Side-chain preferences of a nanobody modelled against a MazG domain protein

The target is a protein containing a MazG nucleotide pyrophosphohydrolase domain. The site is mostly helical, with a leucine-rich hydrophobic patch beside a lysine and a run of acidic residues. All structures and outcomes described here are computed predictions, and none comes from an assay.

Target sequence: MDDSAWATIAELNHWLTKDSELPPETQKILQILKITEEAGEVAEAVIGATGQNPRKGFSHSWADVEKELCDVIITSMVALTRLNPEAGAVFQRELRRVAERALGPS

Starting nanobody: EVQLLESGGGEVQPGGSLRLSCAASGFTISRYIMHWYRQAPGKQREWVSTILRRGFTLYAESVKGRFTISRDNAKNTLYLQMSSLRAEDTAVYYCARELGLFWKPDVWGQGTLVTVKP

The two are predicted to dock like this:
């Protein structure tokens, strides 16, 4: 992800918090727990896109799956930014670590 | 039309119990994060409890262990079971619907008054 995406996430995080009536620690906890909520929406969308619910059939599209995946990504980036203002650097370091482990030395 | 309507408030003695109800109309309650807030006379509104779409619950430290948030999806209704009530729990209690990714309630009920008398 480029710095422009992380800059947008930082602006969203500021907007989300400036007028909130939730205590700051509650906002942090809720922001992290929301990732689980969005992951559940992905699962529901996949089940709907594949017709795996006999009562509901094909209730979703693969475009819905893409939207819910984006929501998981966005929600996670906001949560990381709330934990660490250098979230972009944290993510890049972890991505490099995972890539080295999985793809081996370049 | 999206609406929230609280009920169940009243007077109670310290140590007593009440159950608040919040009937939702115009939307499916289980598809949203729902909150309880309260406002004591002369004070800022404060968060009390939250239930997530998946059923995880959170509580303000001042009510943890005494209050239980729940919902009945068949009745499209949110609840707050209050026990071991104290004078400081006296307030107007509001339910609120959470606005998606943006973490700001977008629908509020009118409130129901809980009075804990000495």
């Amino acid at each position: 992800m480029d710095d422009s995406a992380w800059a947008t996430i930082a602006e969203l995080n500021h907007w989300l918090t400036k007028d909130s009536e939730l205590p700051p620690e509650t906002q942090k906890i809720l922001q992290i727990l929301k990732i689980t909520e969005e992951a559940g929406e992905v699962a529901e969308a996949v089940i709907g896109a594949t017709g795996q619910n006999p009562r509901k059939g094909f209730s979703h599209s693969w475009a819905d799956v893409e939207k819910e995946l984006c929501d998981v990504i966005i929600t996670s980036m906001v949560a990381l930014t709330r934990l660490n203002p250098e979230a972009g650097a944290v993510f890049q370091r972890e991505l490099r670590r995972v890539a080295e482990r999985a793809l081996g030395p370049s | 039309e999206v609406q929230l309507l609280e009920s169940g408030g009243g007077e109670v003695q310290p140590g007593g119990s009440l159950r608040l109800s919040c009937a939702a109309s115009g939307f499916t309650i289980s598809r949203y994060i729902m909150h309880w807030y309260r406002q004591a006379p002369g004070k800022q509104r404060e968060w009390v409890s939250t239930i997530l779409r998946r059923g995880f619950t959170l509580y303000a430290e001042s009510v943890k262990g005494r209050f239980t948030i729940s919902r009945d999806n068949a009745k499209n209704t949110l609840y707050l079971q209050m026990s071991s009530l104290r004078a400081e729990d006296t307030a107007v209690y509001y339910c609120a619907r959470e606005l998606g990714l943006f973490w700001k309630p977008d629908v509020w009920g009118q409130g129901t008054l809980v009075t804990v008398k000495p």

Residues are numbered sequentially along each chain, not by an antibody scheme. Each step alters the template, the best binder so far, and its changes carry forward only if they improve on it.

The first step, L52W, replaces a CDR2 leucine resting against the target's Leu30, Leu33 and Glu37. With L52W, the binder likely ranks far below the template. No reliable bound structure emerges, perhaps because the rigid indole is too bulky for this space.

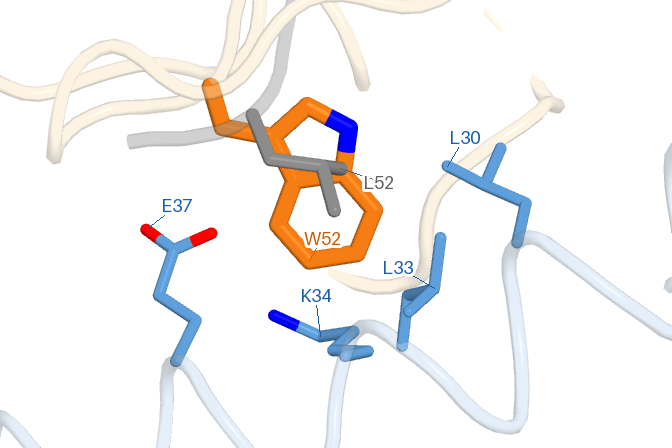
L52W, with the old side chain gray, the new one orange, and target Leu30, Leu33, Lys34 and Glu37 blue. Each close-up shows one of several predicted models, with close polar atoms joined by dashes; the discussion ignores those that don't recur across predictions.

In CDR3, F102W enlarges a ring that lies against target Trp15 and Leu16. Put simply, the binder is predicted to stick much as before. Tryptophan keeps both partners, and contacts gained elsewhere bring no evident benefit.

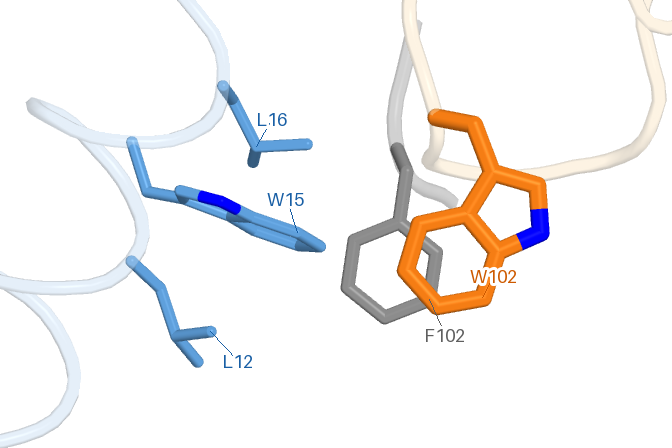
F102W beside target Leu12, Trp15 and Leu16.

F102M exchanges the same ring for a flexible chain. For this change, the model expects binding to hold. Methionine also reaches target Trp15 and Leu16, suggesting that this hydrophobic contact needs no aromatic ring.

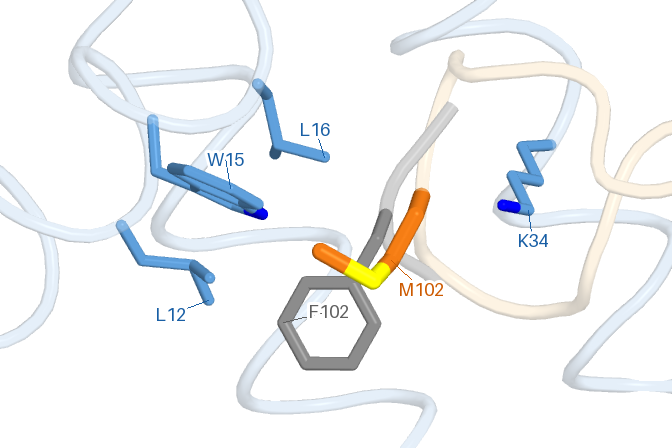
F102M with target Leu12, Trp15, Leu16 and Lys34.

G100I adds a side chain to a CDR3 glycine whose backbone hydrogen-bonds to target Lys34. The variant likely ranks alongside the template. Isoleucine loses that bond and only grazes target Glu38, but the binder's Ile33 and Glu98 gain contacts with Lys34, which may compensate.

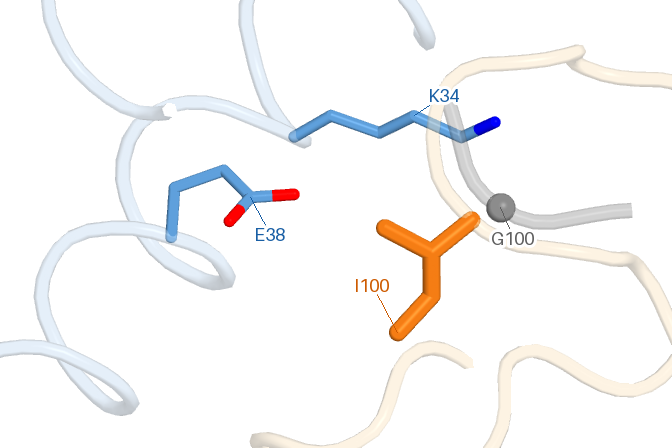
G100I near target Lys34 and Glu38.

L52M returns to the leucine on target Leu30, Leu33 and Glu37. The change is predicted to make the binder stick more tightly, and it enters the template. Methionine keeps those contacts and adds target Lys34, plausibly because a slim, flexible chain follows the helix surface well. Elsewhere, the binder's Arg31 gains a salt bridge to target Glu44.

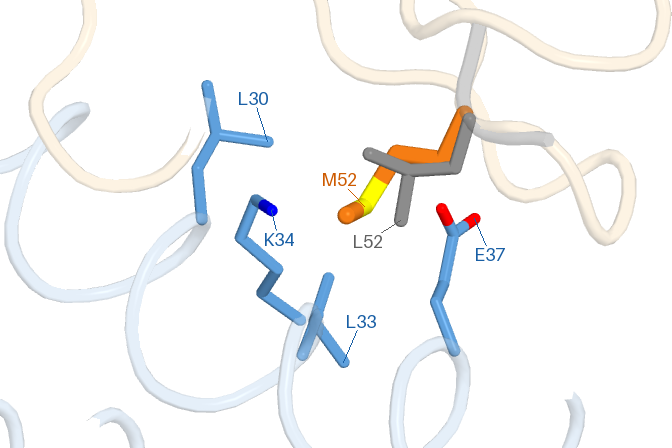
L52M against target Leu30, Leu33, Lys34 and Glu37.

R31L removes that CDR1 arginine, which pairs with target Glu44 but also lies near the like charge of target Lys56. The model expects binding to fall. Leucine finds no lasting partner, and the binder's His35 and Leu101 lose packing contacts, so the salt bridge may explain only part of the cost.

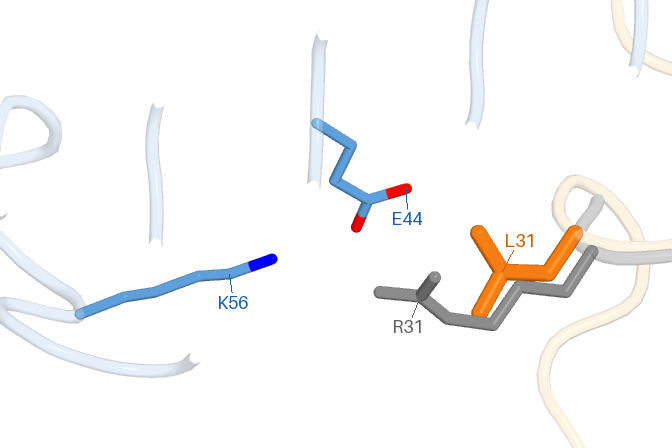
R31L with target Glu44 and Lys56.

The next step combines I33L, L58A and L101P. The binder's Ile33 and Leu101 both touch target Lys34, while its Leu58 meets target Ile29 and Leu30. With these changes, the binder likely ranks far below the template. It cannot be placed with confidence; lost packing or a proline-constrained CDR3 could be responsible, but the effects cannot be separated.

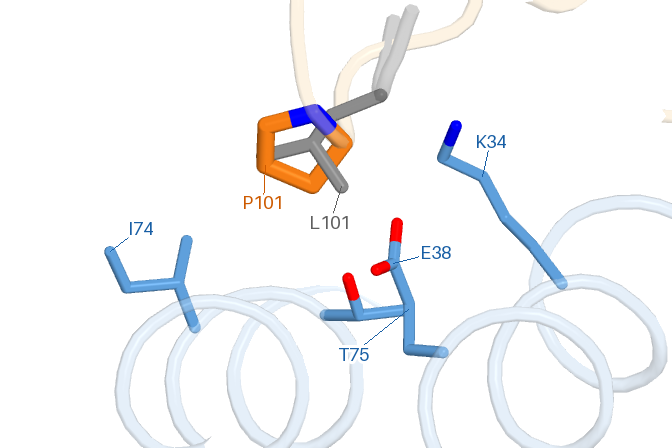
L101P among target Lys34, Glu38, Ile74 and Thr75.

M52R puts a charge where methionine covers target Leu30, Leu33, Lys34 and Glu37. The binder is predicted to stick far less tightly. No dependable complex results, possibly because burying a guanidinium group against leucines costs more than the nearby glutamate can repay.

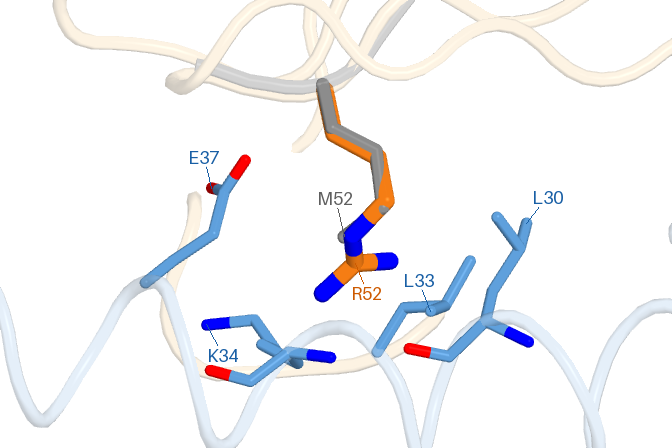
M52R laid onto the earlier design's pose, with target Leu30, Leu33, Lys34 and Glu37.

R54L replaces a CDR2 arginine that leans on target Thr36 and Glu37 and bonds to the latter through its backbone. For R54L, the model expects binding to rise, and the change is kept. Leucine preserves these contacts, although the binder's Arg31 loses its bridge to target Glu44. The old side chain formed no salt bridge, so an uncharged one may pack there at less cost in shedding water.

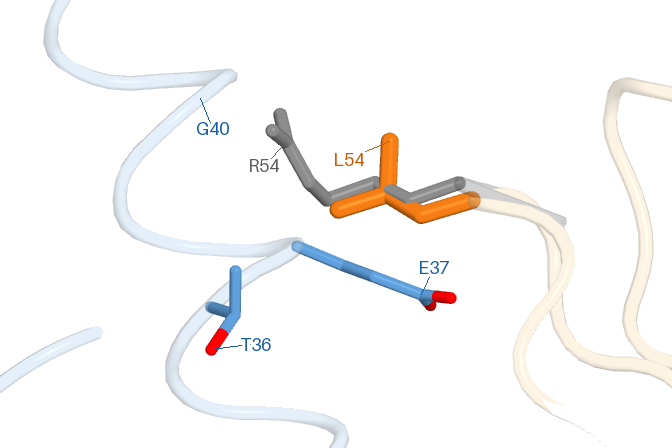
R54L beside target Thr36, Glu37 and Gly40.

On this new template, M52R again replaces the methionine spanning target Leu30, Leu33, Lys34 and Glu37. The variant likely ranks far below the template. Once more there is no trustworthy pose, which suggests that the neighboring charge of binder Arg54 was not the obstacle.

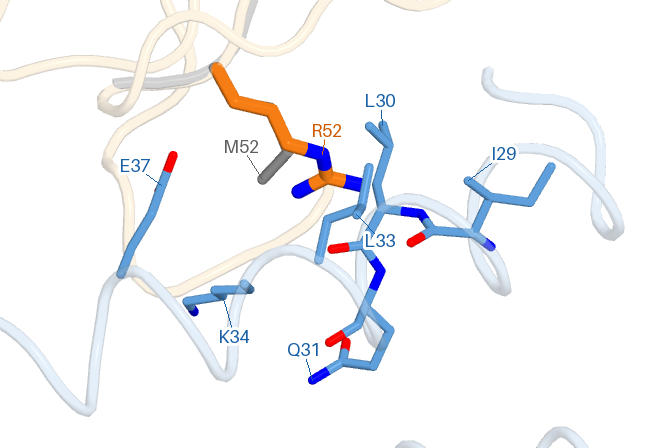
M52R superposed on the earlier design's pose, near target Leu30, Leu33, Lys34 and Glu37.

W103L shrinks a CDR3 tryptophan that touches target Leu22, Gln27, Leu30, Gln31 and Lys34, with hydrogen bonds to Gln31 and, through its backbone, Ser20. In short, the predicted grip loosens. Leucine retains only Leu30 and Lys34, and the lost packing and bonds probably explain the decline.

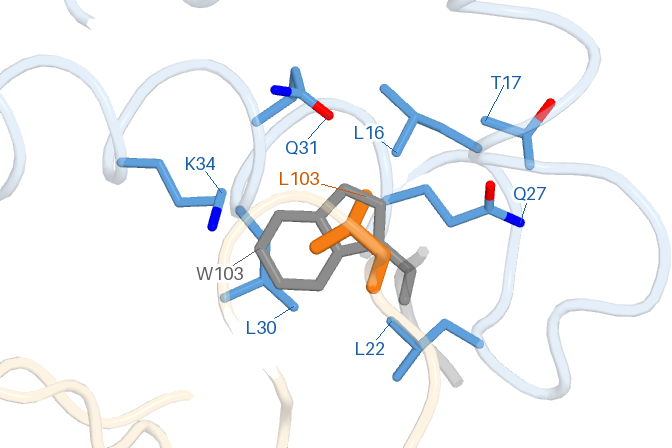
W103L with target Leu22, Gln27, Leu30, Gln31 and Lys34.

L54V shortens the leucine lying on target Thr36 and Glu37. Here the model expects binding to hold. Valine gives up Thr36 but keeps the packing and backbone bond at Glu37, apparently the more important partner. Leucine stays in the template.

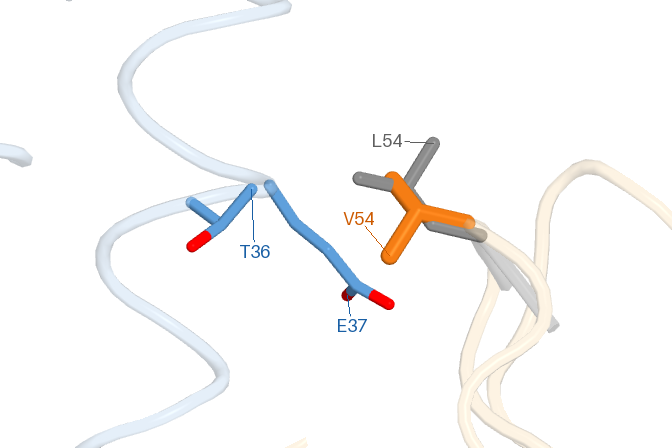
L54V next to target Thr36 and Glu37.

I33T, G100R and W103P arrive together. In the template, Ile33 has no stable contact, Gly100 bonds through its backbone to target Lys34, and Trp103 has its broad footprint. With all three changes, the binder likely ranks above the template, which it replaces. Thr33 brushes target Lys34 and Glu37, Arg100 keeps the backbone bond, and Pro103 sits on target Gln27, Leu30 and Gln31. The binder's Glu98 and Leu99 also engage Lys34, and Leu99 reaches target Trp15. A rearranged CDR3 may offset the missing tryptophan, but no single change can be credited.

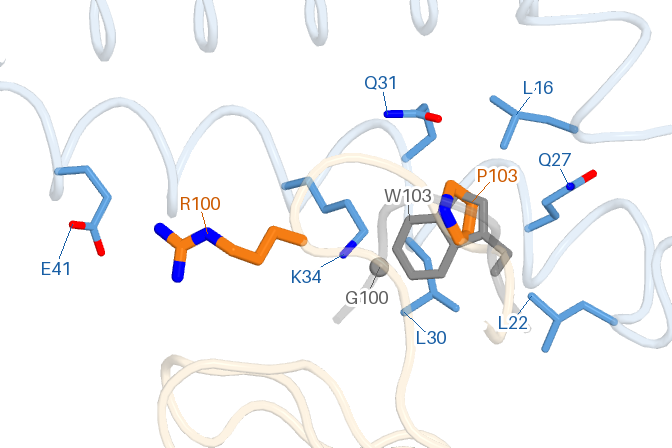
W103P and G100R with target Gln27, Leu30, Gln31, Lys34 and Glu41.

E98D shortens the CDR3 glutamate that now forms a salt bridge with target Lys34. The binder is predicted to stick more tightly, and the change carries forward. Yet aspartate scarcely reaches the lysine, and the binder's Leu58 and Leu101 lose interactions too. The contacts do not explain this gain.

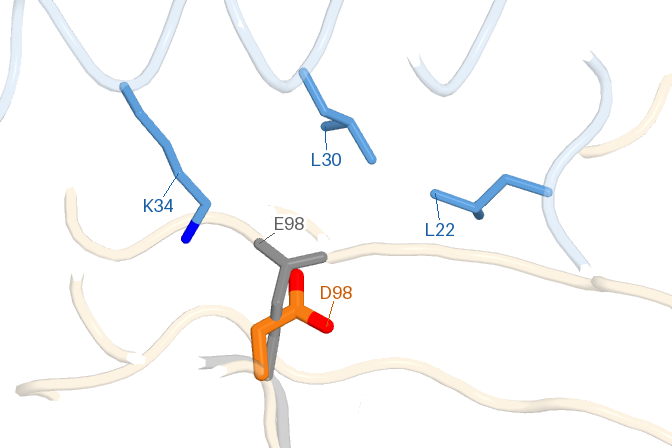
E98D near target Leu22, Leu30 and Lys34.

R100D reverses the charge of an arginine that bonds to target Lys34 through its backbone and now pairs with target Glu38, Glu68 and Asp71, close to Lys67. For R100D, the model expects binding to hold. Aspartate loses the salt bridges and faces the like charge of Glu38, but keeps the backbone bond. The bridges therefore seem to add little net benefit.

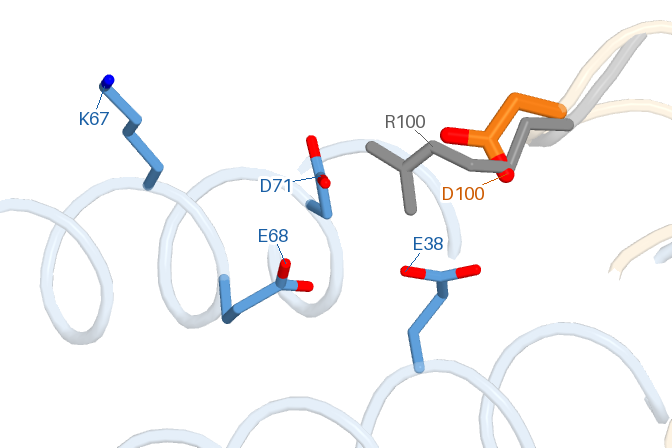
R100D among target Glu38, Lys67, Glu68 and Asp71.

K104F replaces a CDR3 lysine that lies along target Trp15 and Leu16 and hydrogen-bonds to the Trp15 backbone. The binder likely ranks level with the template. Phenylalanine keeps the packing without the bond, a loss perhaps balanced by new contacts elsewhere, such as binder Phe102 with target Leu12.

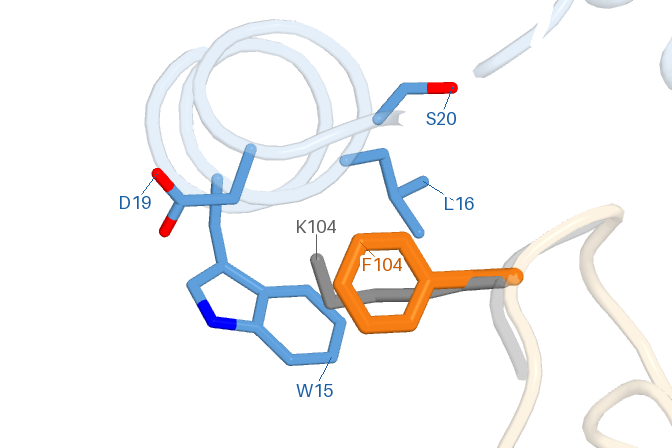
K104F beside target Trp15, Leu16, Asp19 and Ser20.

Another step joins R31Y, M52R and P103T. The binder's Arg31 pairs with target Glu41, Met52 covers target Leu30, Leu33, Lys34 and Glu37, and Pro103 touches target Gln27, Leu30, Gln31 and Lys34. Together, the changes are predicted to make the binder stick far less tightly. Arg52 does form a salt bridge with target Glu37, and Thr103 hydrogen-bonds to target Gln31. However, Tyr31 has no steady partner, and binder Leu54 loses its backbone bond. The earlier steps make Arg52 the main suspect, although its share is not isolated here.

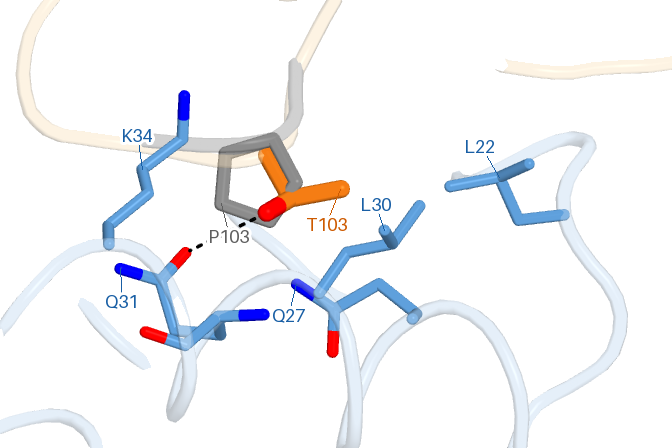
P103T with target Leu22, Gln27, Leu30, Gln31 and Lys34.

The best design overall carries I33T, L52M, R54L, E98D, G100R and W103P. It is predicted to rank far above the starting nanobody, and its interface is modelled with confidence.

Final sequence: EVQLLESGGGEVQPGGSLRLSCAASGFTISRYTMHWYRQAPGKQREWVSTIMRLGFTLYAESVKGRFTISRDNAKNTLYLQMSSLRAEDTAVYYCARDLRLFPKPDVWGQGTLVTVKP

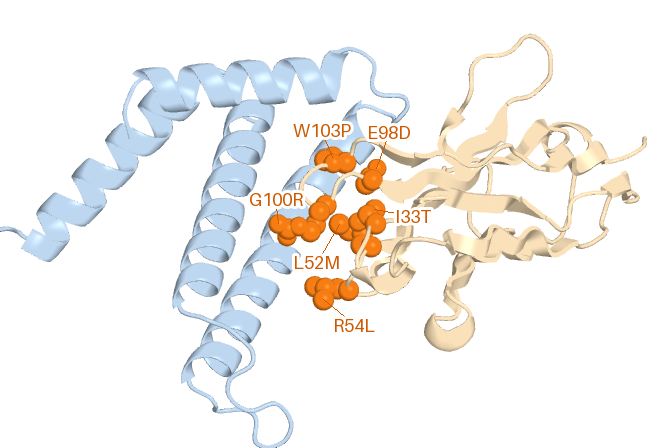
The whole final complex, with the target pale blue, the binder pale orange and side chains that differ from the start as orange spheres.

The predictions favor a flexible, nonpolar side chain at binder position 52, with methionine the best of those tried against target Leu30, Leu33, Lys34 and Glu37. They favor leucine or valine at position 54, and arginine over leucine at 31, near the target's glutamates. The binder's Arg53 pairs with target Glu37, Glu38 and Glu41, while its framework residues Tyr37, Arg45 and Trp47 cover the region around target Glu21 and Leu22, although no step tests these residues.

In CDR3, the predictions favor aspartate at 98 and a loop whose backbone bonds to target Lys34. Position 102 accepts several large hydrophobic side chains, 104 accepts lysine or phenylalanine, and 100 tolerates either charge. Position 103 does better with tryptophan than leucine, while proline is supported only in company with Thr33 and Arg100. The choices to avoid most are tryptophan or arginine at 52, even where arginine finds a salt bridge, and the combination of I33L, L58A and L101P.